The target was an NYN domain-containing protein from Actinomycetota, possibly a single domain of it.

Target sequence: MASVLVDGENVRRSLWPNIGRDELEQRAGAWGRDRGHDVVVVWEGAETADDVIARRVTELPPPLWVVTSDRELRERVADGVERIVGGGSFARELP

Starting minibinder: MTLKLDAILDFKTGIYTIKDEEGEVLARVPEKDRDKLFSIAQKLMKEYGKDELIVTFDYEEEQ

In silico complex, binder last:
């Protein structure tokens, strides 16, 4: 079991046409249930998604996965997570 | 009839390699010119008689 932090907007944009926010939430949740992972999709709000994910990586117990294709975010979190998954790779696995 | 393309970014060069379902390289497009990918895709859809397009964006790493 891992805690999986999904960069929501980045993953949505890894497919064209983009999938909707609600569709991503539903499909990512199903993906996590199928694999026994705890999935949280992170959206922009008062903080950027990048800032939220980088902070949460320091707060949550390992193992941690981050899903994003954003190079800066990947570099920010690389030392703190077990696995980083690309947006396109993740999108292909969604039920 | 859907045209499915993979756009794989090489972080070292900053270039997308555009591949079809069979893995054939169709084009290379700089990351900053991502919109040119869609112009290429539209031409291919017309050429192959496709009426829908799906593009999956990913990057080259330790796969």
């Amino acid at each position: 079991m891992a805690s999986v932090l999904v960069d929501g907007e980045n993953v949505r944009r890894s497919l064209w046409p983009n999938i909707g926010r609600d569709e991503l939430e539903q499909r990512a949740g199903a993906w996590g249930r199928d694999r026994g992972h705890d999935v949280v999709v992170v959206w922009e709000g008062a903080e950027t998604a990048d800032d939220v994910i980088a902070r949460r990586v320091t707060e949550l117990p390992p193992p941690l996965w981050v899903v994003t294709s954003d190079r800066e975010l990947r570099e920010r979190v690389a030392d703190g997570v077990e696995r980083i998954v690309g947006g396109g790779s993740f999108a292909r696995e969604l039920p | 009839m859907t045209l499915k393309l993979d756009a794989i970014l090489d972080f070292k060069t900053g270039i997308y390699t555009i591949k079809d379902e069979e893995g054939e390289v169709l084009a290379r497009v700089p990351e900053k010119d991502r919109d040119k990918l869609f112009s290429i895709a539209q031409k291919l859809m017309k050429e192959y008689g496709k009426d829908e397009l799906i593009v999956t964006f990913d990057y080259e790493e330790e796969q």

All structures and effects on binding described here were computed, not measured.

The first step, F11→D + F38→E + V55→M, increased predicted affinity. In a binder loop, F11 had rested against the target's R71 and R74, and aspartate formed salt bridges with both. E38, on the binder's helix, kept the contact with target W16 and added a hydrogen bond, while M55 preserved a backbone bond to that tryptophan. Binder E31 also gained a salt bridge to target R71, and binder E61 lost one to R74. Matching the arginines' charge plausibly helped, though no mutation was isolated. This became the parent sequence.

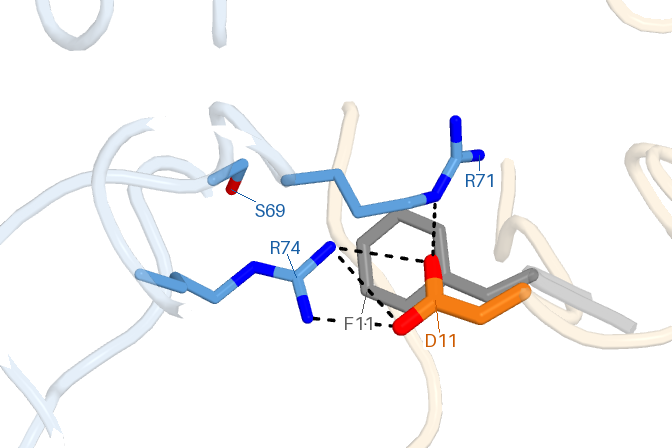
F11→D beside target S69, R71 and R74, with the old side chain gray, the new one orange and target residues blue. The close-ups each come from a single predicted structure, whose polar contacts are dashed; a bond that most other predictions lack is treated as absent in the text.

With E31→W + Q42→W, predicted affinity decreased, and the pair was dropped. No reliable binding mode emerged. Tryptophan could not have kept the E31 salt bridge to target R71, and it may have been too bulky at helix position 42, where glutamine had only grazed target W16.

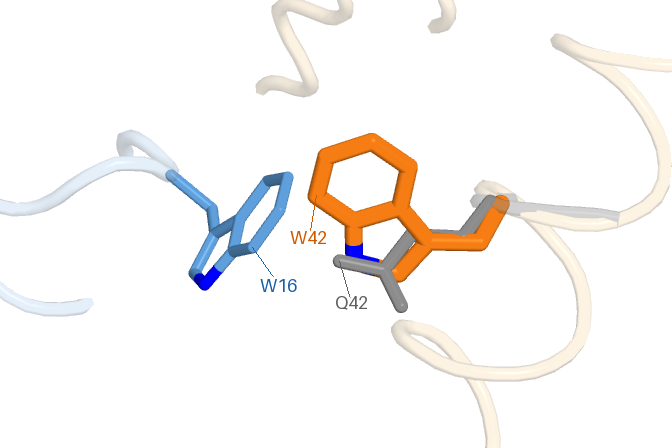
Q42→W near target W16.

D6→E + D58→Q brought a large decrease in predicted affinity. In the parent sequence, D6 on the first strand paired with target R92, while D58 on the fourth hydrogen-bonded to target S69 and S89 and lay against G86 and G88. The variant could not be placed with confidence, but longer side chains may have overshot these partners.

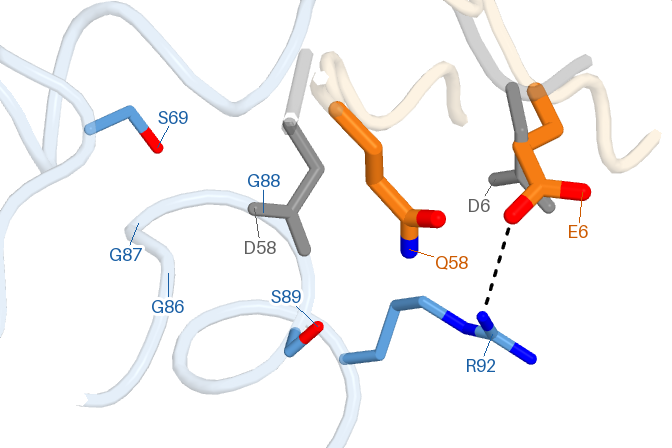
D58→Q and D6→E with target S69, G86 to S89, and R92.

Predicted affinity also fell sharply for D11→H + D58→E, which gave no trustworthy complex. Histidine removed the negative charge facing target R71 and R74. Glutamate kept the charge at binder position 58, so any harm there probably came from its extra length.

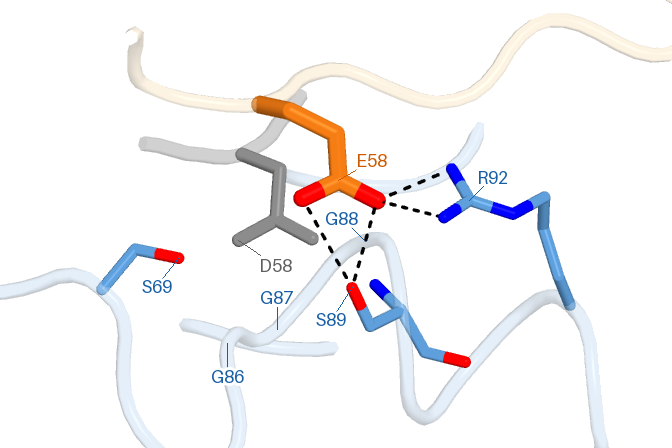
D58→E among target S69, G86 to S89, and R92.

The next step, K4→I + T56→I, increased predicted affinity and was carried forward. On the binder's fourth strand, T56 had leaned only on target R92, whereas isoleucine also reached L15 and G88. A larger, nonpolar branched side chain probably filled that patch better. Binder position 4 made no lasting target contact before or after, though an indirect contribution remained possible.

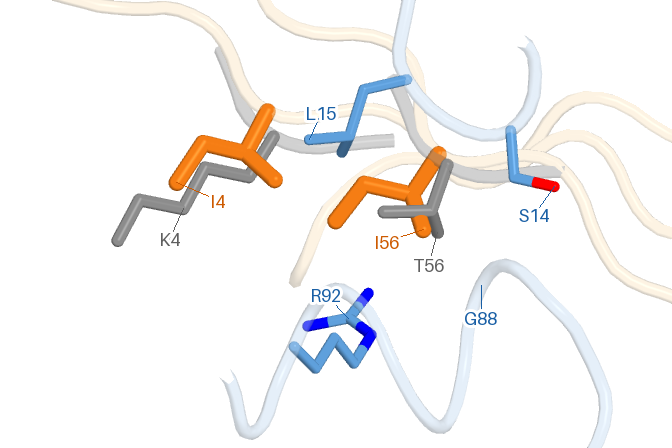
T56→I and K4→I with target S14, L15, G88 and R92.

A41→W + M55→F left predicted affinity about the same, so the parent sequence stayed. F55 retained the backbone bond to target W16 and added packing against it, while helix position 41 lost its faint contact with that residue. The site apparently had room for phenylalanine, with no net benefit in this pairing.

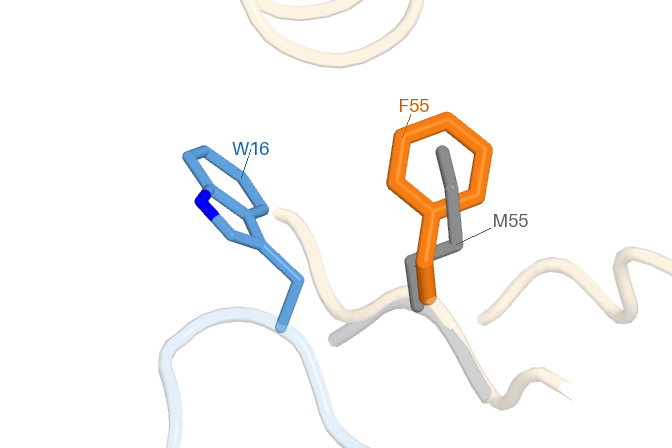
M55→F next to target W16.

A steep decrease in predicted affinity followed D11→Y + M55→V + Y59→F. Y11 still touched target R71 but could not form the salt bridge to R74. Without its hydroxyl, binder residue 59 kept contact with target S69 and lost R74 and G86. V55 stayed against target W16, yet the rest of that strand loosened, with binder F57 losing its backbone bond to target G88. Giving up both of these contacts with R74 was a plausible cause.

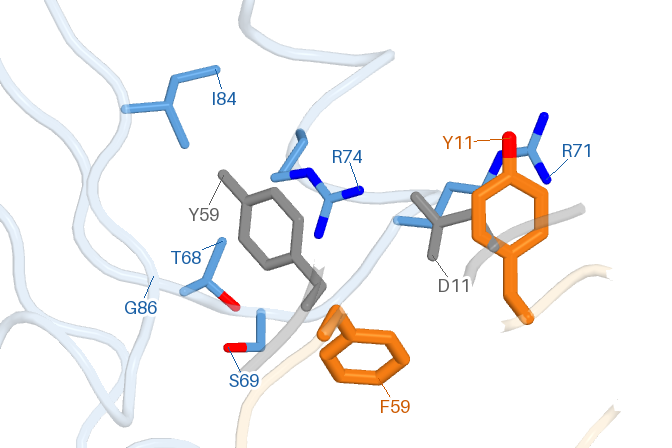
Y59→F and D11→Y with target S69, R71, R74, G86 and their neighbours.

E38→F + M55→G decreased predicted affinity greatly and left the binder's placement uncertain. Both positions had contacted target W16. Phenylalanine had already occupied position 38 in the starting design, so suspicion fell more on glycine, whose flexibility could have unsettled the strand that bonded to the target's backbone.

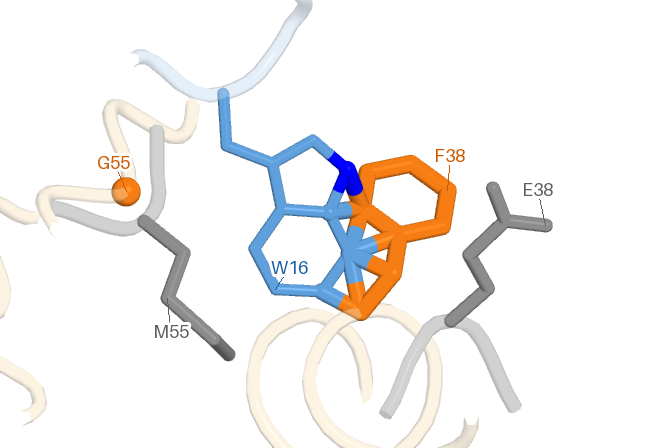
M55→G and E38→F around target W16.

For D6→P + D11→E, predicted affinity went down. E11 reproduced the aspartate's contacts with target R71 and R74, but P6 only brushed target R92, where there had been a salt bridge. That loss, or proline's poor fit in a strand, seemed the likelier explanation.

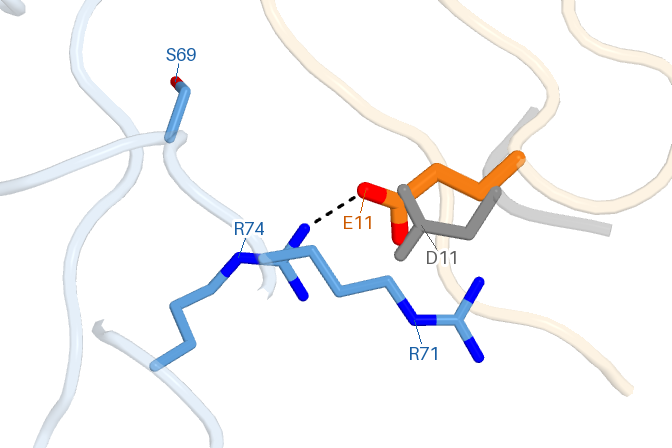
D11→E facing target S69, R71 and R74.

I56→D + D58→Y lowered predicted affinity as well, and the binder shifted on the target. D56 traded nonpolar packing for a salt bridge to target R92 and a hydrogen bond to the S89 backbone, while Y58 kept none of the aspartate's contacts. Binder I4 now met target R92, and binder M45 and L53 made new contacts with target W16. These apparently did not make up for the losses, which included the salt bridges of binder D6 and D11.

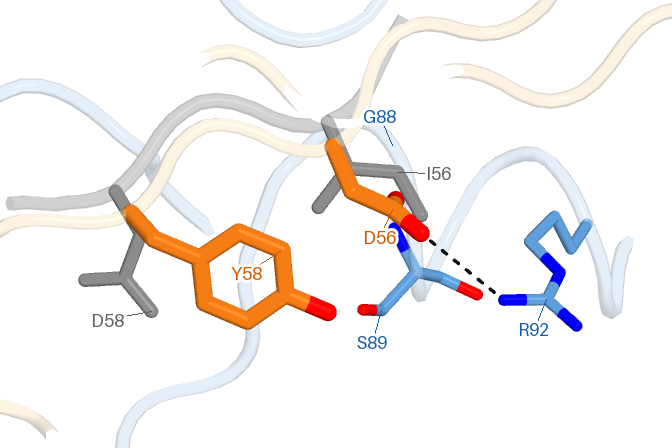
I56→D and D58→Y with target G88, S89 and R92, the old binder overlaid on the new pose.

Combining D6→E + M55→Y caused a large drop in predicted affinity. The original residues had engaged target R92 and W16, respectively, and there was no dependable structure to show what changed. Since the similar phenylalanine had been tolerated at 55, either tyrosine's hydroxyl or the longer acid at 6 could have been responsible.

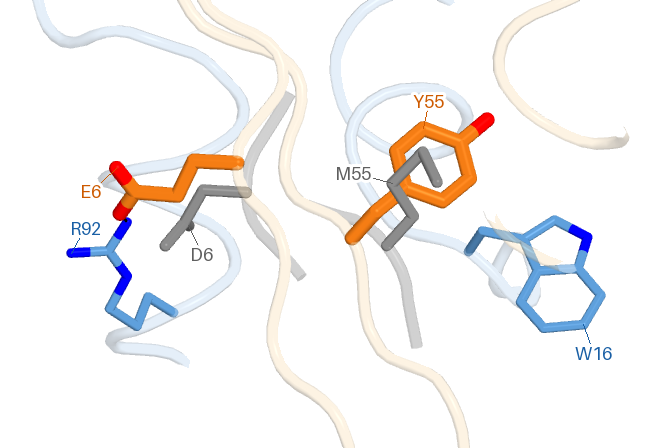
M55→Y and D6→E with target W16 and R92.

After L53→M + F57→H, predicted affinity decreased heavily, again without a convincing bound arrangement. Binder L53 had sat against target W16, and binder F57 had made backbone bonds to target S14 and G88 while covering S14. A more polar histidine may have suited this central strand position poorly, although the leucine's loss could also have mattered.

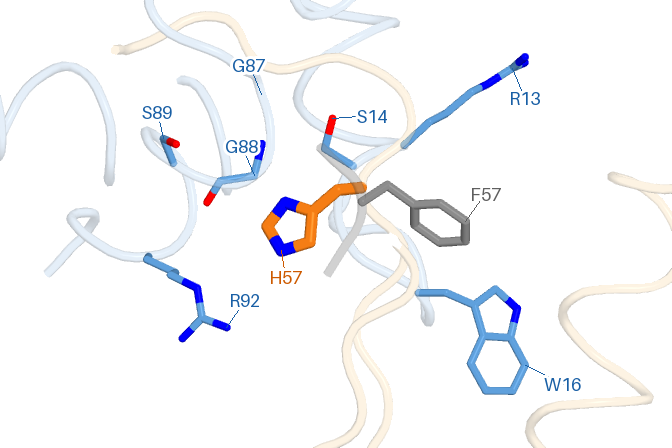
F57→H near target S14, G88 and surrounding residues, the variant overlaid on the earlier design's pose.

E38→V + A41→S raised predicted affinity and gave the new parent sequence. Valine lay against target W16 as glutamate had, and S41 made no persistent contact. A small hydrophobic group may have been a better neighbour for the indole ring, but the contacts did not clearly explain the gain, especially as binder R34 now sat near the like-charged target R13.

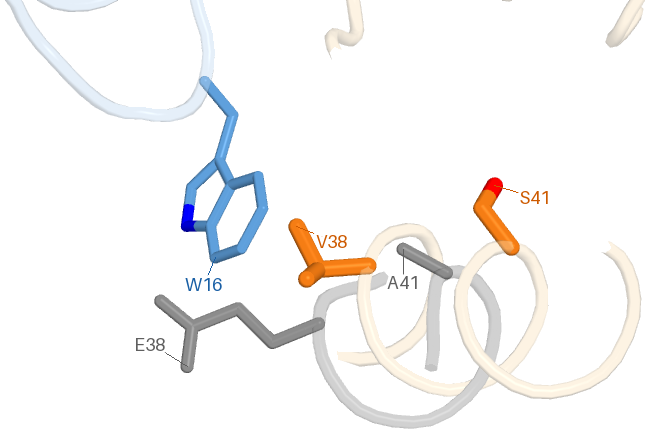
E38→V and A41→S beside target W16.

Predicted affinity increased with G14→D + T17→S, both on the binder's second strand, and both were kept. Where glycine had made no stable contact, D14 formed a salt bridge with target R71, joining binder D11 at the arginine patch. Binder position 17 stayed out of the interface, making the added charge the more likely contributor.

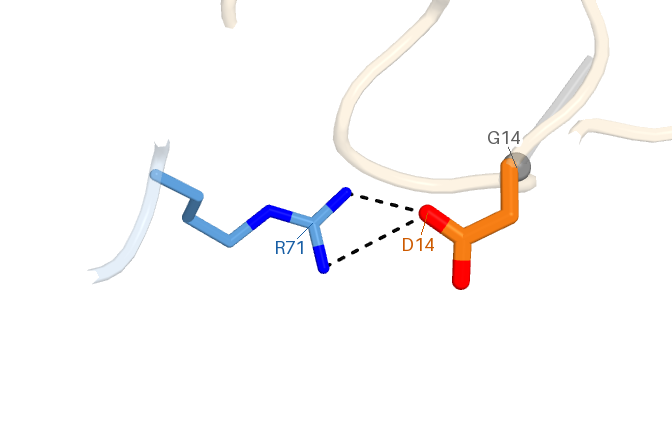
G14→D next to target R71.

Q42→S + Y59→M produced a large decrease in predicted affinity. Serine gave up only a marginal contact with target W16. Methionine touched target S69 and R71 but no longer R74 or G86. Binder D11 also lost its salt bridge to target R74, and binder D58 its hydrogen bond to target S69. As with the earlier phenylalanine variant, this suggested that tyrosine helped hold neighbouring contacts in place.

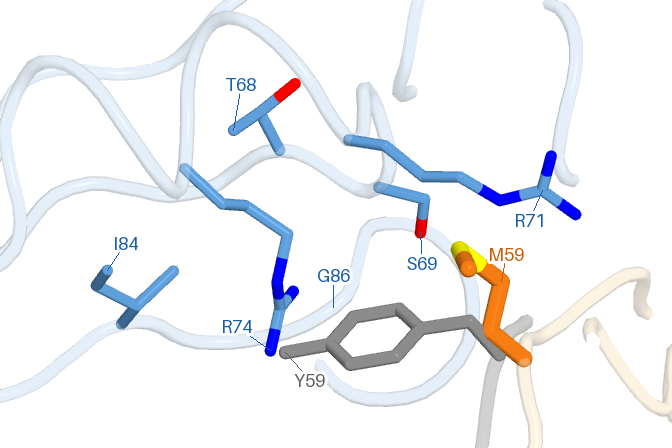
Y59→M with target S69, R71, R74, G86 and their neighbours.

With Q42→E + M55→A, predicted affinity dropped steeply and no binding mode could be assigned confidently. Both binder positions had been near target W16. Alanine could in principle have made the same backbone bond, but like glycine it favors strands less than methionine does. The new charge at 42 could not be ruled out either.

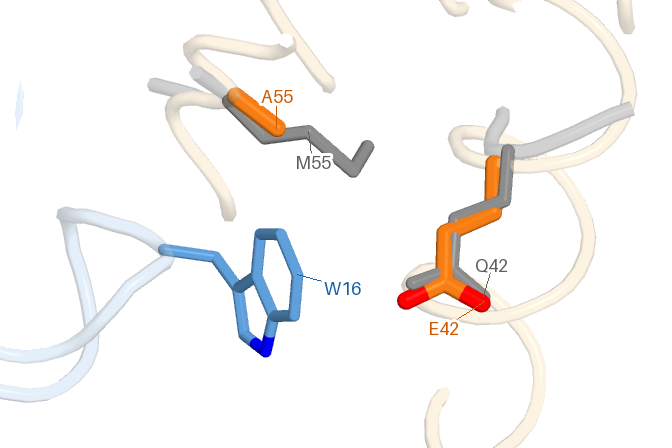
M55→A and Q42→E near target W16, the variant overlaid on the earlier design's pose.

D6→N + F57→M left predicted affinity essentially unchanged and was not adopted. N6 hydrogen-bonded to target R92, and binder D58 picked up a salt bridge to that arginine, perhaps compensating for the one lost. M57 kept the backbone bonds to target S14 and G88 and the packing against S14, so an aromatic ring appeared unnecessary there.

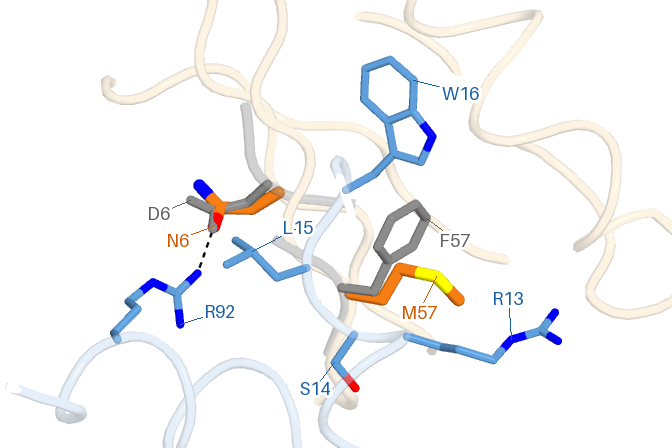
F57→M and D6→N with target R13, S14, L15, W16 and R92.

The best design overall carried K4→I + F11→D + G14→D + T17→S + F38→V + A41→S + V55→M + T56→I. Its predicted affinity was far higher than at the start, and its interface was modelled with confidence.

Final sequence: MTLILDAILDDKTDIYSIKDEEGEVLARVPEKDRDKLVSISQKLMKEYGKDELIMIFDYEEEQ

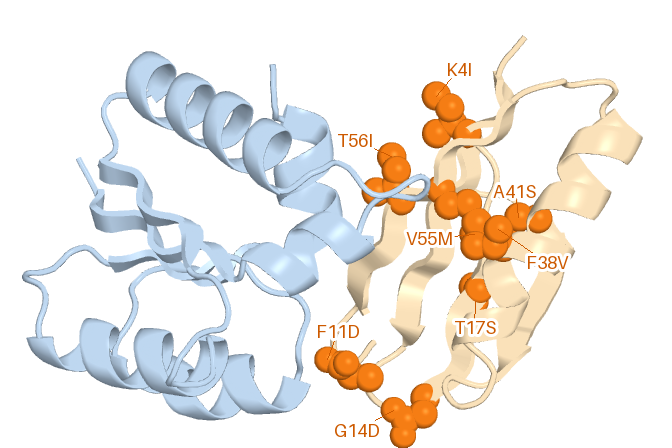
The whole final complex, with the target pale blue, the binder pale orange and side chains that differ from the start as orange spheres.

Taken together, the predictions favored a binder whose fourth strand made backbone bonds from positions 55 and 57 to target W16, S14 and G88. Along that strand they favored a sizeable nonpolar residue such as methionine at 55, isoleucine at 56, phenylalanine or methionine at 57, aspartate at 58 and tyrosine at 59. Around it, the preferred design had aspartates at 11 and 14 for the target's R71 and R74 patch, hydrophobic V38 and L53 against target W16, and a short polar residue at 6 facing target R92, with aspartate retained and asparagine tolerated.

The predictions disfavored replacing binder D58 or Y59, removing the acid at 11, glycine, alanine or tyrosine at 55, aspartate at 56, histidine at 57, and glutamate or proline at 6. Every step changed more than one residue, so these single-position preferences remained inferences.